Researcher: How does a small helical protein grip a surface where greasy side chains lie among charged groups and polar backbone? That is the problem on this acyl-CoA thioesterase from Roseateles.

The target sequence: MRTPQASIAALDWTRTVAALPPGELHRTELIVPSLANHYGTLFAPEGLAMLGRVAYLTAAQHSVQPVVMASAGEIDFLVPVPVGALLHLHGRVTRIGASSLTVQVHAAIDEDAGASFREALRGSFELVAVDAEGRPVRLRLREGREGREGREGREGRQGVSAAAESELPYRPLGDPPAVAS

The starting minibinder, 65 residues long: MSERDKRRILRFLRRQLRKRAMRFLFYERLIANGYASPRIIRELRRLEREMEEIYEDYMEVKRSS

In silico complex, binder last:
Amino acid sequence: MRTPQASIAALDWTRTVAALPPGELHRTELIVPSLANHYGTLFAPEGLAMLGRVAYLTAAQHSVQPVVMASAGEIDFLVPVPVGALLHLHGRVTRIGASSLTVQVHAAIDEDAGASFREALRGSFELVAVDAEGRPVRLRLREGREGREGREGREGRQGVSAAAESELPYRPLGDPPAVAS
Amino acid sequence: MSERDKRRILRFLRRQLRKRAMRFLFYERLIANGYASPRIIRELRRLEREMEEIYEDYMEVKRSS
């Protein structure tokens, strides 16, 4: 019997990488002072970069083609991560589309030498397979990937140009709404 | 501060973080692909400062009773 969320998101923080399915990736990061804000906790942009890199690597492990990040979905900062913490990041593909993958990344603080963990941040990301010109292409999966067939035939209307946009240099960000600055 | 106001503020701050997150990841990826320039690096650092400020406000509101 699985609980609604715990079993799907129940990451095995205690197991070695050798036991992970091909669609999952695990990383361990030591939070050193250069990664911290002035409160002595993980600088938020650094935490986001860690999530994004794991998402990218997880998707790249699935796809024969290069992938680019098309969007970031929900990103949650749950608890601060102190300097000195070991942070375990775990990436998993949760959806495979015609040209895209959704990757969920969870990061947890190791609280008791591998005996307990506390989720500290998480994010959801969309990555798109591209050709050499940065145009979206039909995703081709590596051997050993999870069997979720019948997906690519149904989307019909993918025109997923976000990937091509992602590869081109973005216009510099315009000014934010003036007053707030 | 009321509970309702707290929830509204937290939701707003999370949205502000998310808007900047995609831009930040885009610039970080650009640098990783060799498209670094002084302008891109400056924009990345500006985004970092803004995101950390928003994060600090977020955590402060979360801690408030």

Modeller: Every structure here is predicted, and every outcome is computed from those structures rather than measured. The binder starts with two helices against the target. Its first lays Leu17, Met22, Phe24 and Leu25 on the target's strands and a helix, while its second reaches loops around target Phe43 and Phe77. Each trial changes the binder and is compared with the template, the best design so far.

Researcher: What does Met59Ile do, in the second helix?

Modeller: Predicted affinity is much lower. Met59 rests against target Pro80, whereas the variant has no reliable placement. Isoleucine is shorter and branches near the backbone, so it may fit this arrangement poorly.

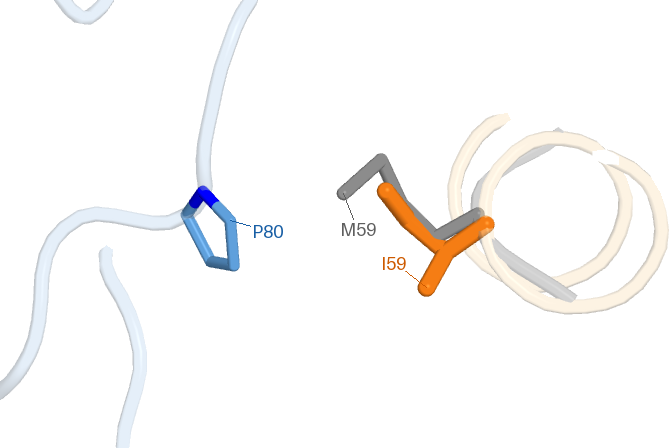
Met59Ile overlaid near target Pro80, with the old side chain gray, the new one orange and target residues blue. Each close-up shows one of several predicted models, with close polar atoms joined by dashes; the discussion ignores those that don't recur across predictions.

Researcher: And Leu17Val with Phe26Glu, both in the first helix?

Modeller: This is expected to be a weaker binder. Leu17 leans on target Phe77, and Phe26 has no consistent partner. The variant's position is uncertain, and this trial cannot separate the two changes.

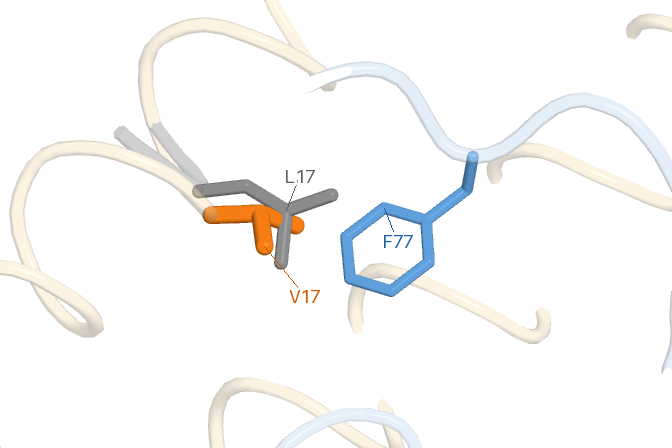
Leu17Val overlaid beside target Phe77.

Researcher: What about Phe26Glu alone?

Modeller: Predicted affinity is lower, again without a dependable pose. Since Phe26 makes no lasting target contact, the contacts don't explain the drop, but it does occur without Val17.

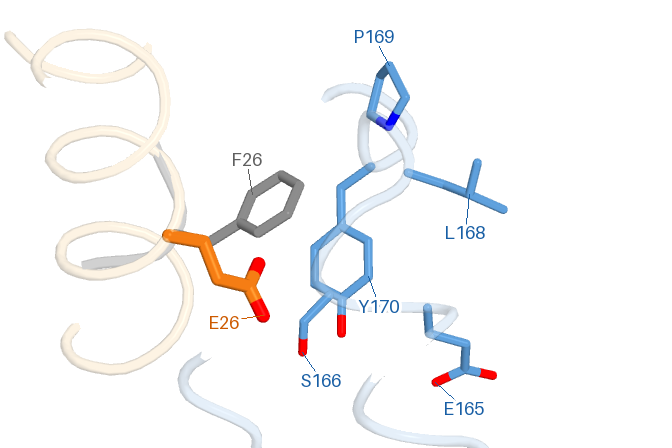
Phe26Glu overlaid near target Glu165, Leu168 and Tyr170.

Researcher: How do Leu17Ile, Ala21Glu and Tyr27Arg fare together?

Modeller: They give a much lower predicted affinity. In the template, Leu17 meets target Phe77, Ala21 grazes target Leu48 and Ile75, and Tyr27 has no regular contact. The variant finds no clear pose. A charge at 21 could be costly among those hydrocarbons, though any of the three may contribute.

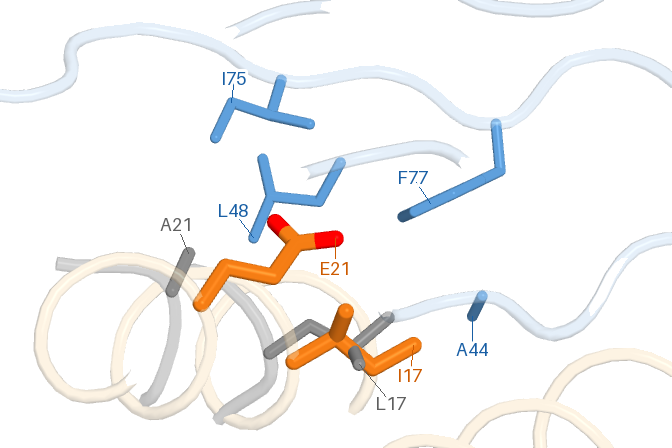
Ala21Glu and Leu17Ile overlaid among target Ala44, Leu48, Ile75 and Phe77.

Researcher: What happens with Ala21Val and Glu52Asp?

Modeller: A far weaker binder is expected, with no settled position. Glu52 hydrogen-bonds to target Asn37 and the backbone of Ala44, and lies against Phe43. Aspartate keeps the charge but may fall short of those partners; alternatively, valine may crowd the space around position 21.

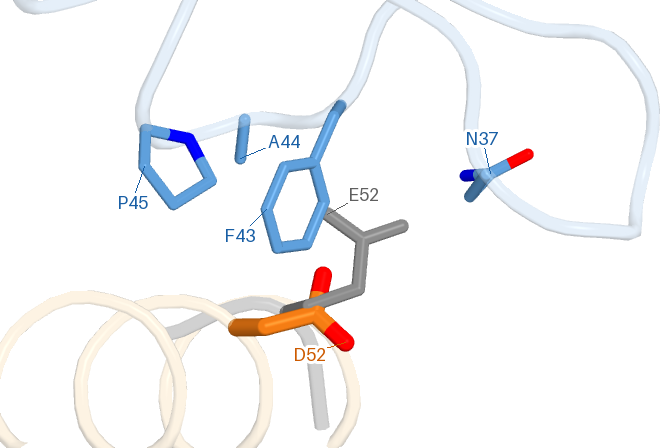
Glu52Asp with target Asn37, Phe43, Ala44 and Pro45.

Researcher: And Phe26Glu with Glu28Arg?

Modeller: Predicted affinity is much higher, and the pair enters the template. Position 26 still has no stable contact. Glu28 only brushed target Ala49, but Arg28 forms a salt bridge with target Glu46, despite the like charge of target Arg53 nearby. The binder shifts, and its Arg14 loses a salt bridge to target Asp76. Because Phe26Glu alone was unfavorable, the gain points to Arg28, probably through charge pairing.

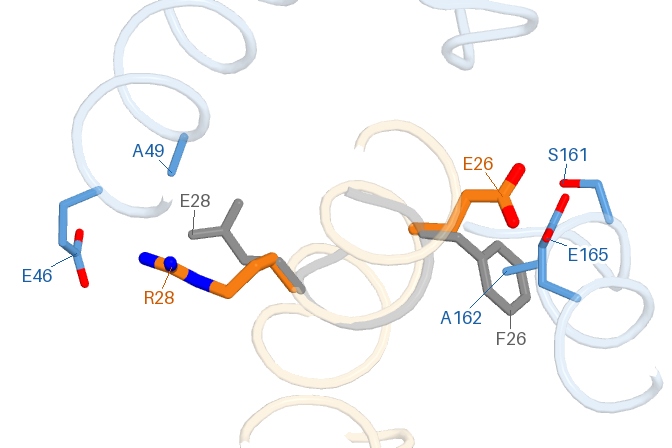
Phe26Glu and Glu28Arg overlaid near target Glu46, Ala49 and Glu165.

Researcher: What comes of Leu17Val, Tyr55Leu and Met59Glu?

Modeller: The variant is expected to bind much more weakly. All three original side chains touch target Phe77; Tyr55 also reaches target Ala44, and Met59 reaches Val79 and Pro80. No trustworthy pose remains. Trimming two side chains and charging the third may disrupt this hydrophobic cluster.

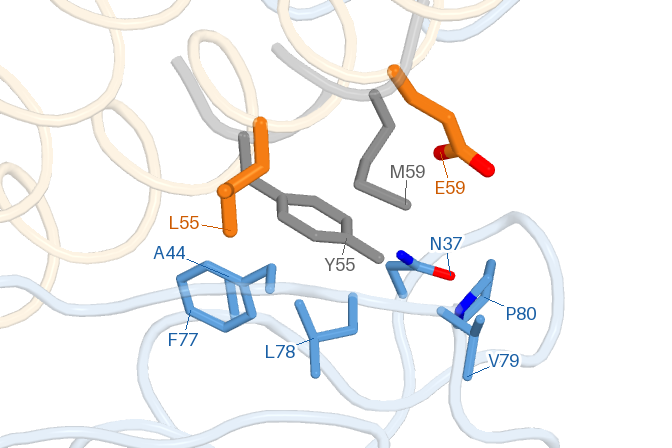
Met59Glu and Tyr55Leu overlaid near target Ala44, Phe77, Val79 and Pro80.

Researcher: How about Leu25Val with Glu52His?

Modeller: Predicted affinity falls sharply, and the binder cannot be placed with confidence. Leu25 nestles against target Leu48, Met69 and Phe125, which valine may not reach. Histidine may be unable to reproduce Glu52's hydrogen bonds to target Asn37 and Ala44. Either could account for the fall.

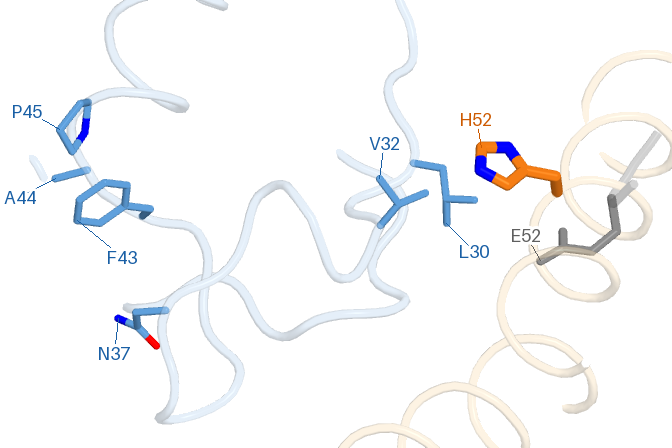
Glu52His near target Asn37, Phe43 and Ala44.

Researcher: What does Tyr58Met do, toward the end of the second helix?

Modeller: It is expected to make a much stronger binder, and it is carried forward. Tyr58 only skimmed target Phe77, while Met58 settles against both Asp76 and Phe77. The binder moves: Arg14 regains its salt bridge to target Asp76, and Met59 picks up target Leu78. Lys62 exchanges a hydrogen bond to that leucine's backbone for a salt bridge to Asp76. A flexible chain seems to fit here better than a rigid ring.

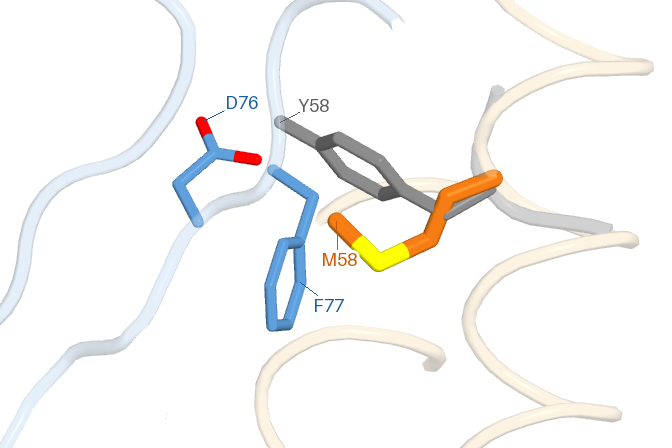
Tyr58Met overlaid beside target Asp76 and Phe77.

Researcher: And Tyr55Leu by itself?

Modeller: Predicted affinity is far lower. Tyr55 spans target Ala44 and Phe77, but leucine keeps only Phe77. The pose moves, Glu52 loses its hydrogen bonds to target Asn37 and Ala44, and Arg14 no longer lies against target Asp76. The cost may come from reseating the helix and breaking those bonds.

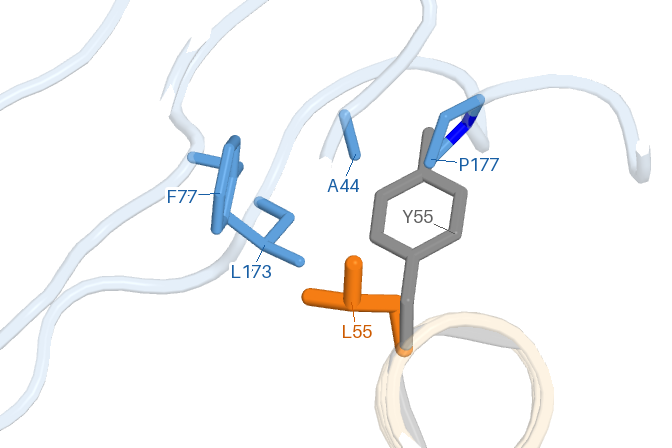
Tyr55Leu overlaid near target Ala44 and Phe77.

Researcher: What about Met59Ile with Lys62Tyr?

Modeller: That is expected to be a much weaker binder, with an unresolved pose. In the template, Met59 runs along target residues Phe77 to Pro80, while Lys62 pairs with target Asp76 and hydrogen-bonds to the Phe77 backbone. Tyrosine cannot keep the salt bridge, but its effect is entangled with isoleucine's.

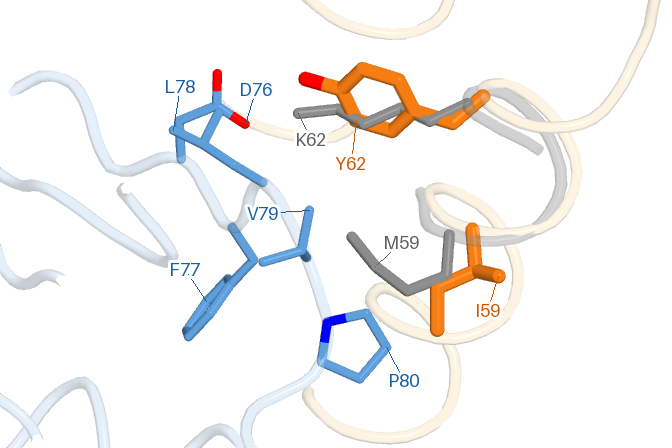
Lys62Tyr and Met59Ile overlaid along target Asp76 to Pro80.

Researcher: How do Met51Leu, Tyr55Gly and Glu56Gln turn out?

Modeller: Predicted affinity is higher, so all three join the template. Leu51 keeps methionine's contacts with target Pro45 and Leu48. Gly55 gives up target Ala44 and hardly meets Phe77, and position 56 trades a faint touch on target Tyr39 for faint ones on Asn37 and Thr41. Elsewhere, Met22 gains target Ala72, and Lys62 loses its backbone hydrogen bond. Unlike Leu55, glycine comes with Glu52's bonds intact, perhaps because it leaves the helix room to sit properly. No single change can take the credit.

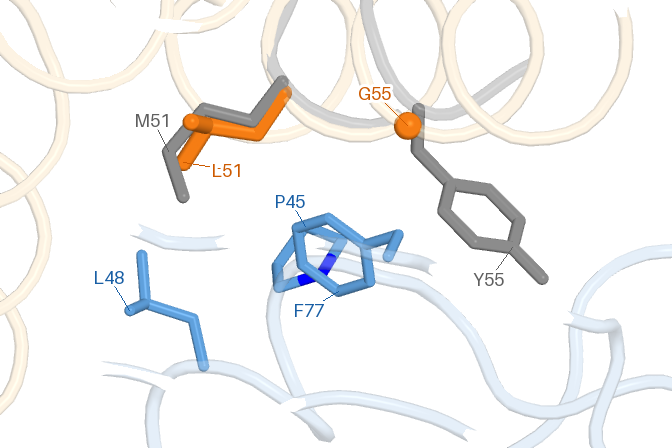
Met51Leu and Tyr55Gly overlaid near target Pro45, Leu48 and Phe77.

Researcher: What does Met59Ile do on this template?

Modeller: Predicted affinity is essentially unchanged, so methionine stays. Ile59 holds target Phe77, Val79 and Pro80, losing only Leu78. Given its earlier results, tolerance for branching here appears to depend on the surrounding binder residues.

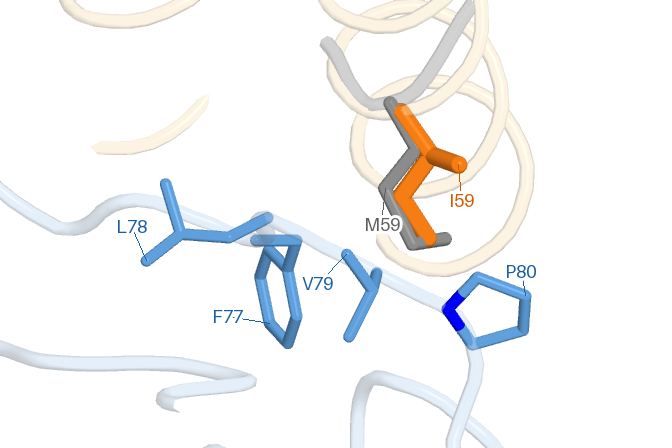
Met59Ile with target Phe77, Leu78, Val79 and Pro80.

Researcher: And Lys62Tyr alone?

Modeller: It is expected to bind about as well as the template, and is not kept. Lys62 now just rests on target Leu78. Tyrosine retains that, lies against target Asp76 and Phe77, and hydrogen-bonds to Asp76. These additional contacts bring no evident gain.

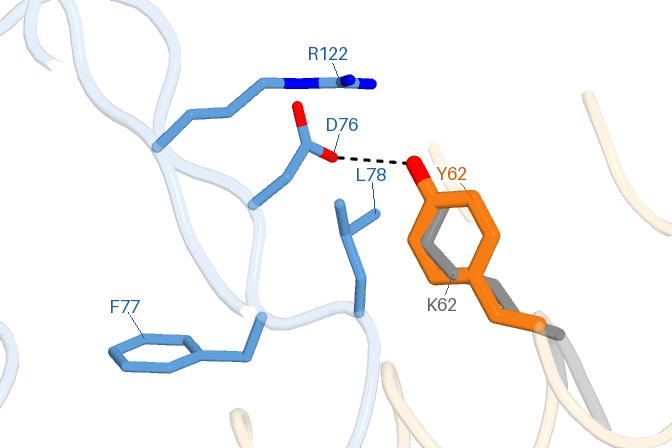
Lys62Tyr with target Asp76, Phe77, Leu78 and Arg122.

Researcher: What happens with Met22Leu and Leu51Tyr?

Modeller: Predicted affinity drops steeply. Met22 stretches along the target strand from Met69 to Ala72, and leucine misses Ala72. Tyr51 still meets target Pro45 and Leu48, and binder Leu25 gains target Met69. Such modest differences hardly explain the size of the drop, though lost reach at 22 or excess bulk at 51 is plausible.

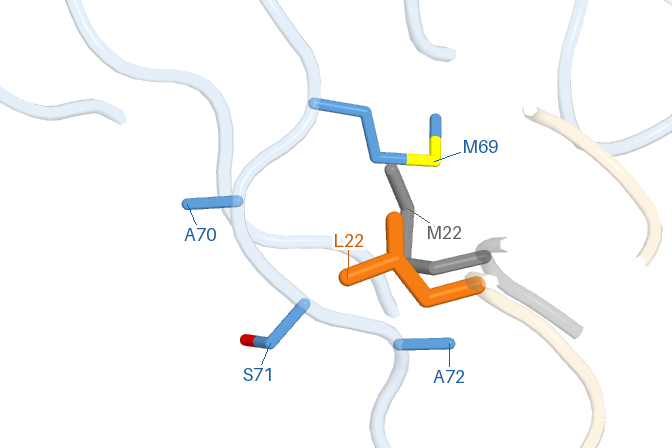
Met22Leu along target Met69, Ala70, Ser71 and Ala72.

Researcher: How does Leu17Val fare by itself?

Modeller: Predicted affinity holds level, and Leu17 remains. Both side chains contact target Ile75 and Phe77, so a smaller hydrophobic residue seems sufficient on this template.

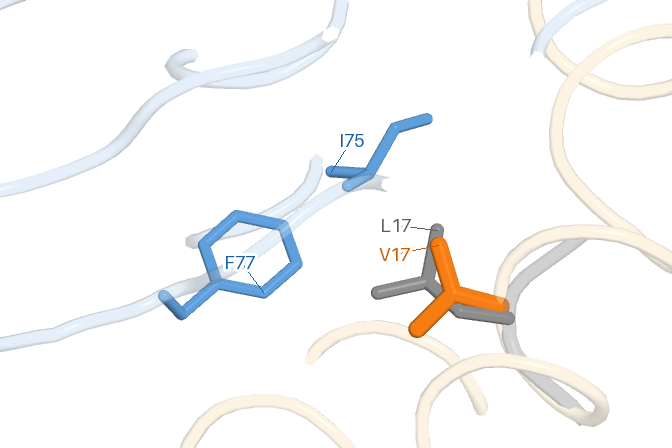
Leu17Val overlaid beside target Ile75 and Phe77.

Researcher: And Ile41Val with Lys62Tyr?

Modeller: Binding is expected to be much the same, leaving the template as it is. Neither residue at 41, in the second helix, steadily touches the target. Tyr62 keeps lysine's contact with target Leu78 and again adds packing and a hydrogen bond at Asp76, without apparent benefit.

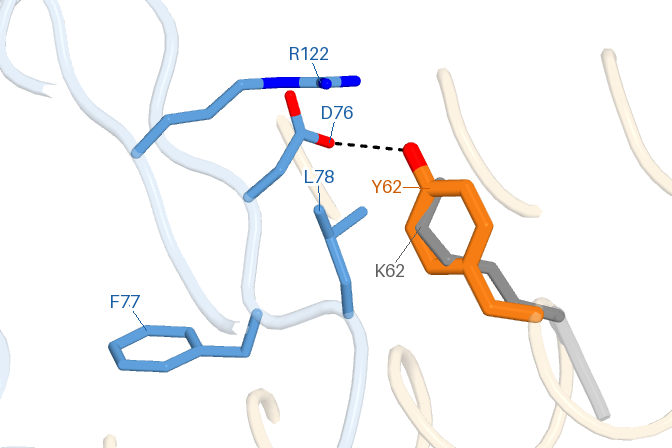
Lys62Tyr beside target Asp76, Phe77, Leu78 and Arg122.

Researcher: What do Ala21Gln and Arg28Gln do?

Modeller: They are expected to give a weaker binder. Ala21 sits against target Leu48, whereas Gln21 lies on target Ala72 and hydrogen-bonds to the backbone there and at Gly73. Gln28 loses the salt bridge to target Glu46 and merely grazes Ala49. Met22 also lets go of target Ala70, and Leu51 of target Leu48. The new hydrogen bonds apparently fail to repay these losses, though neither change is isolated.

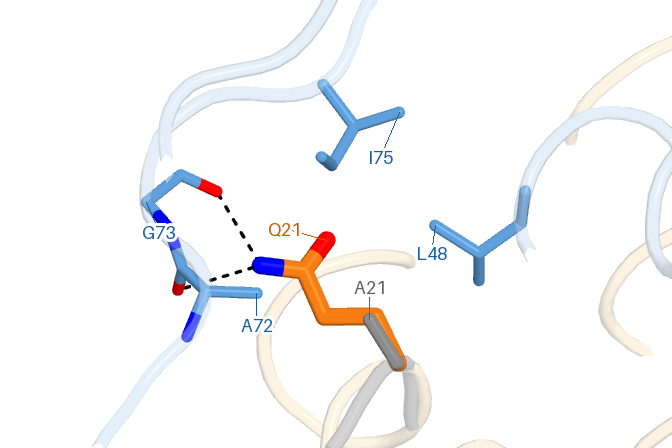
Ala21Gln with target Leu48, Ala72, Gly73 and Ile75.

Researcher: Which design is best overall?

Modeller: The one carrying Phe26Glu, Glu28Arg, Met51Leu, Tyr55Gly, Glu56Gln and Tyr58Met. Its predicted affinity is far higher than the starting design's, and its interface is confidently modelled.

Its sequence: MSERDKRRILRFLRRQLRKRAMRFLEYRRLIANGYASPRIIRELRRLERELEEIGQDMMEVKRSS

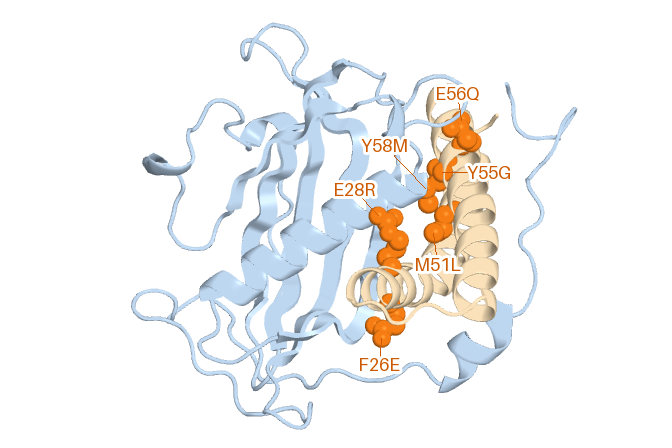
The whole final complex, with the target pale blue, the binder pale orange and side chains that differ from the start as orange spheres.

Researcher: So what does this target want from a binder?

Modeller: The predictions favor two hydrophobic patches with well-placed polar partners alongside. Binder Phe24, Leu25 and Leu51, with a small Ala21, gather around target Leu48, while Met22 extends along the neighboring strand. Leu17, Met58 and Met59 surround target Phe77. The clearest gains come from flexible methionine at 58 and positive arginine at 28, opposite target Glu46. Glu52 appears to supply the reach to hydrogen-bond with target Asn37 and Ala44, and Arg14 pairs with target Asp76. Binder Leu13, Arg20, Ile54 and Asp57 also engage the loop around target Tyr170, though no trial tests them.

On the final template, the predictions tolerate Val17, Ile59 or Tyr62, and accommodate glycine at 55. They disfavor leucine at 55 in the setting tried. They also disfavor combinations that enlarge Ala21, replace Glu52, shorten Leu25, put a charge at 59, remove the charge at 28, or pair Leu22 with Tyr51, although the individual costs remain uncertain.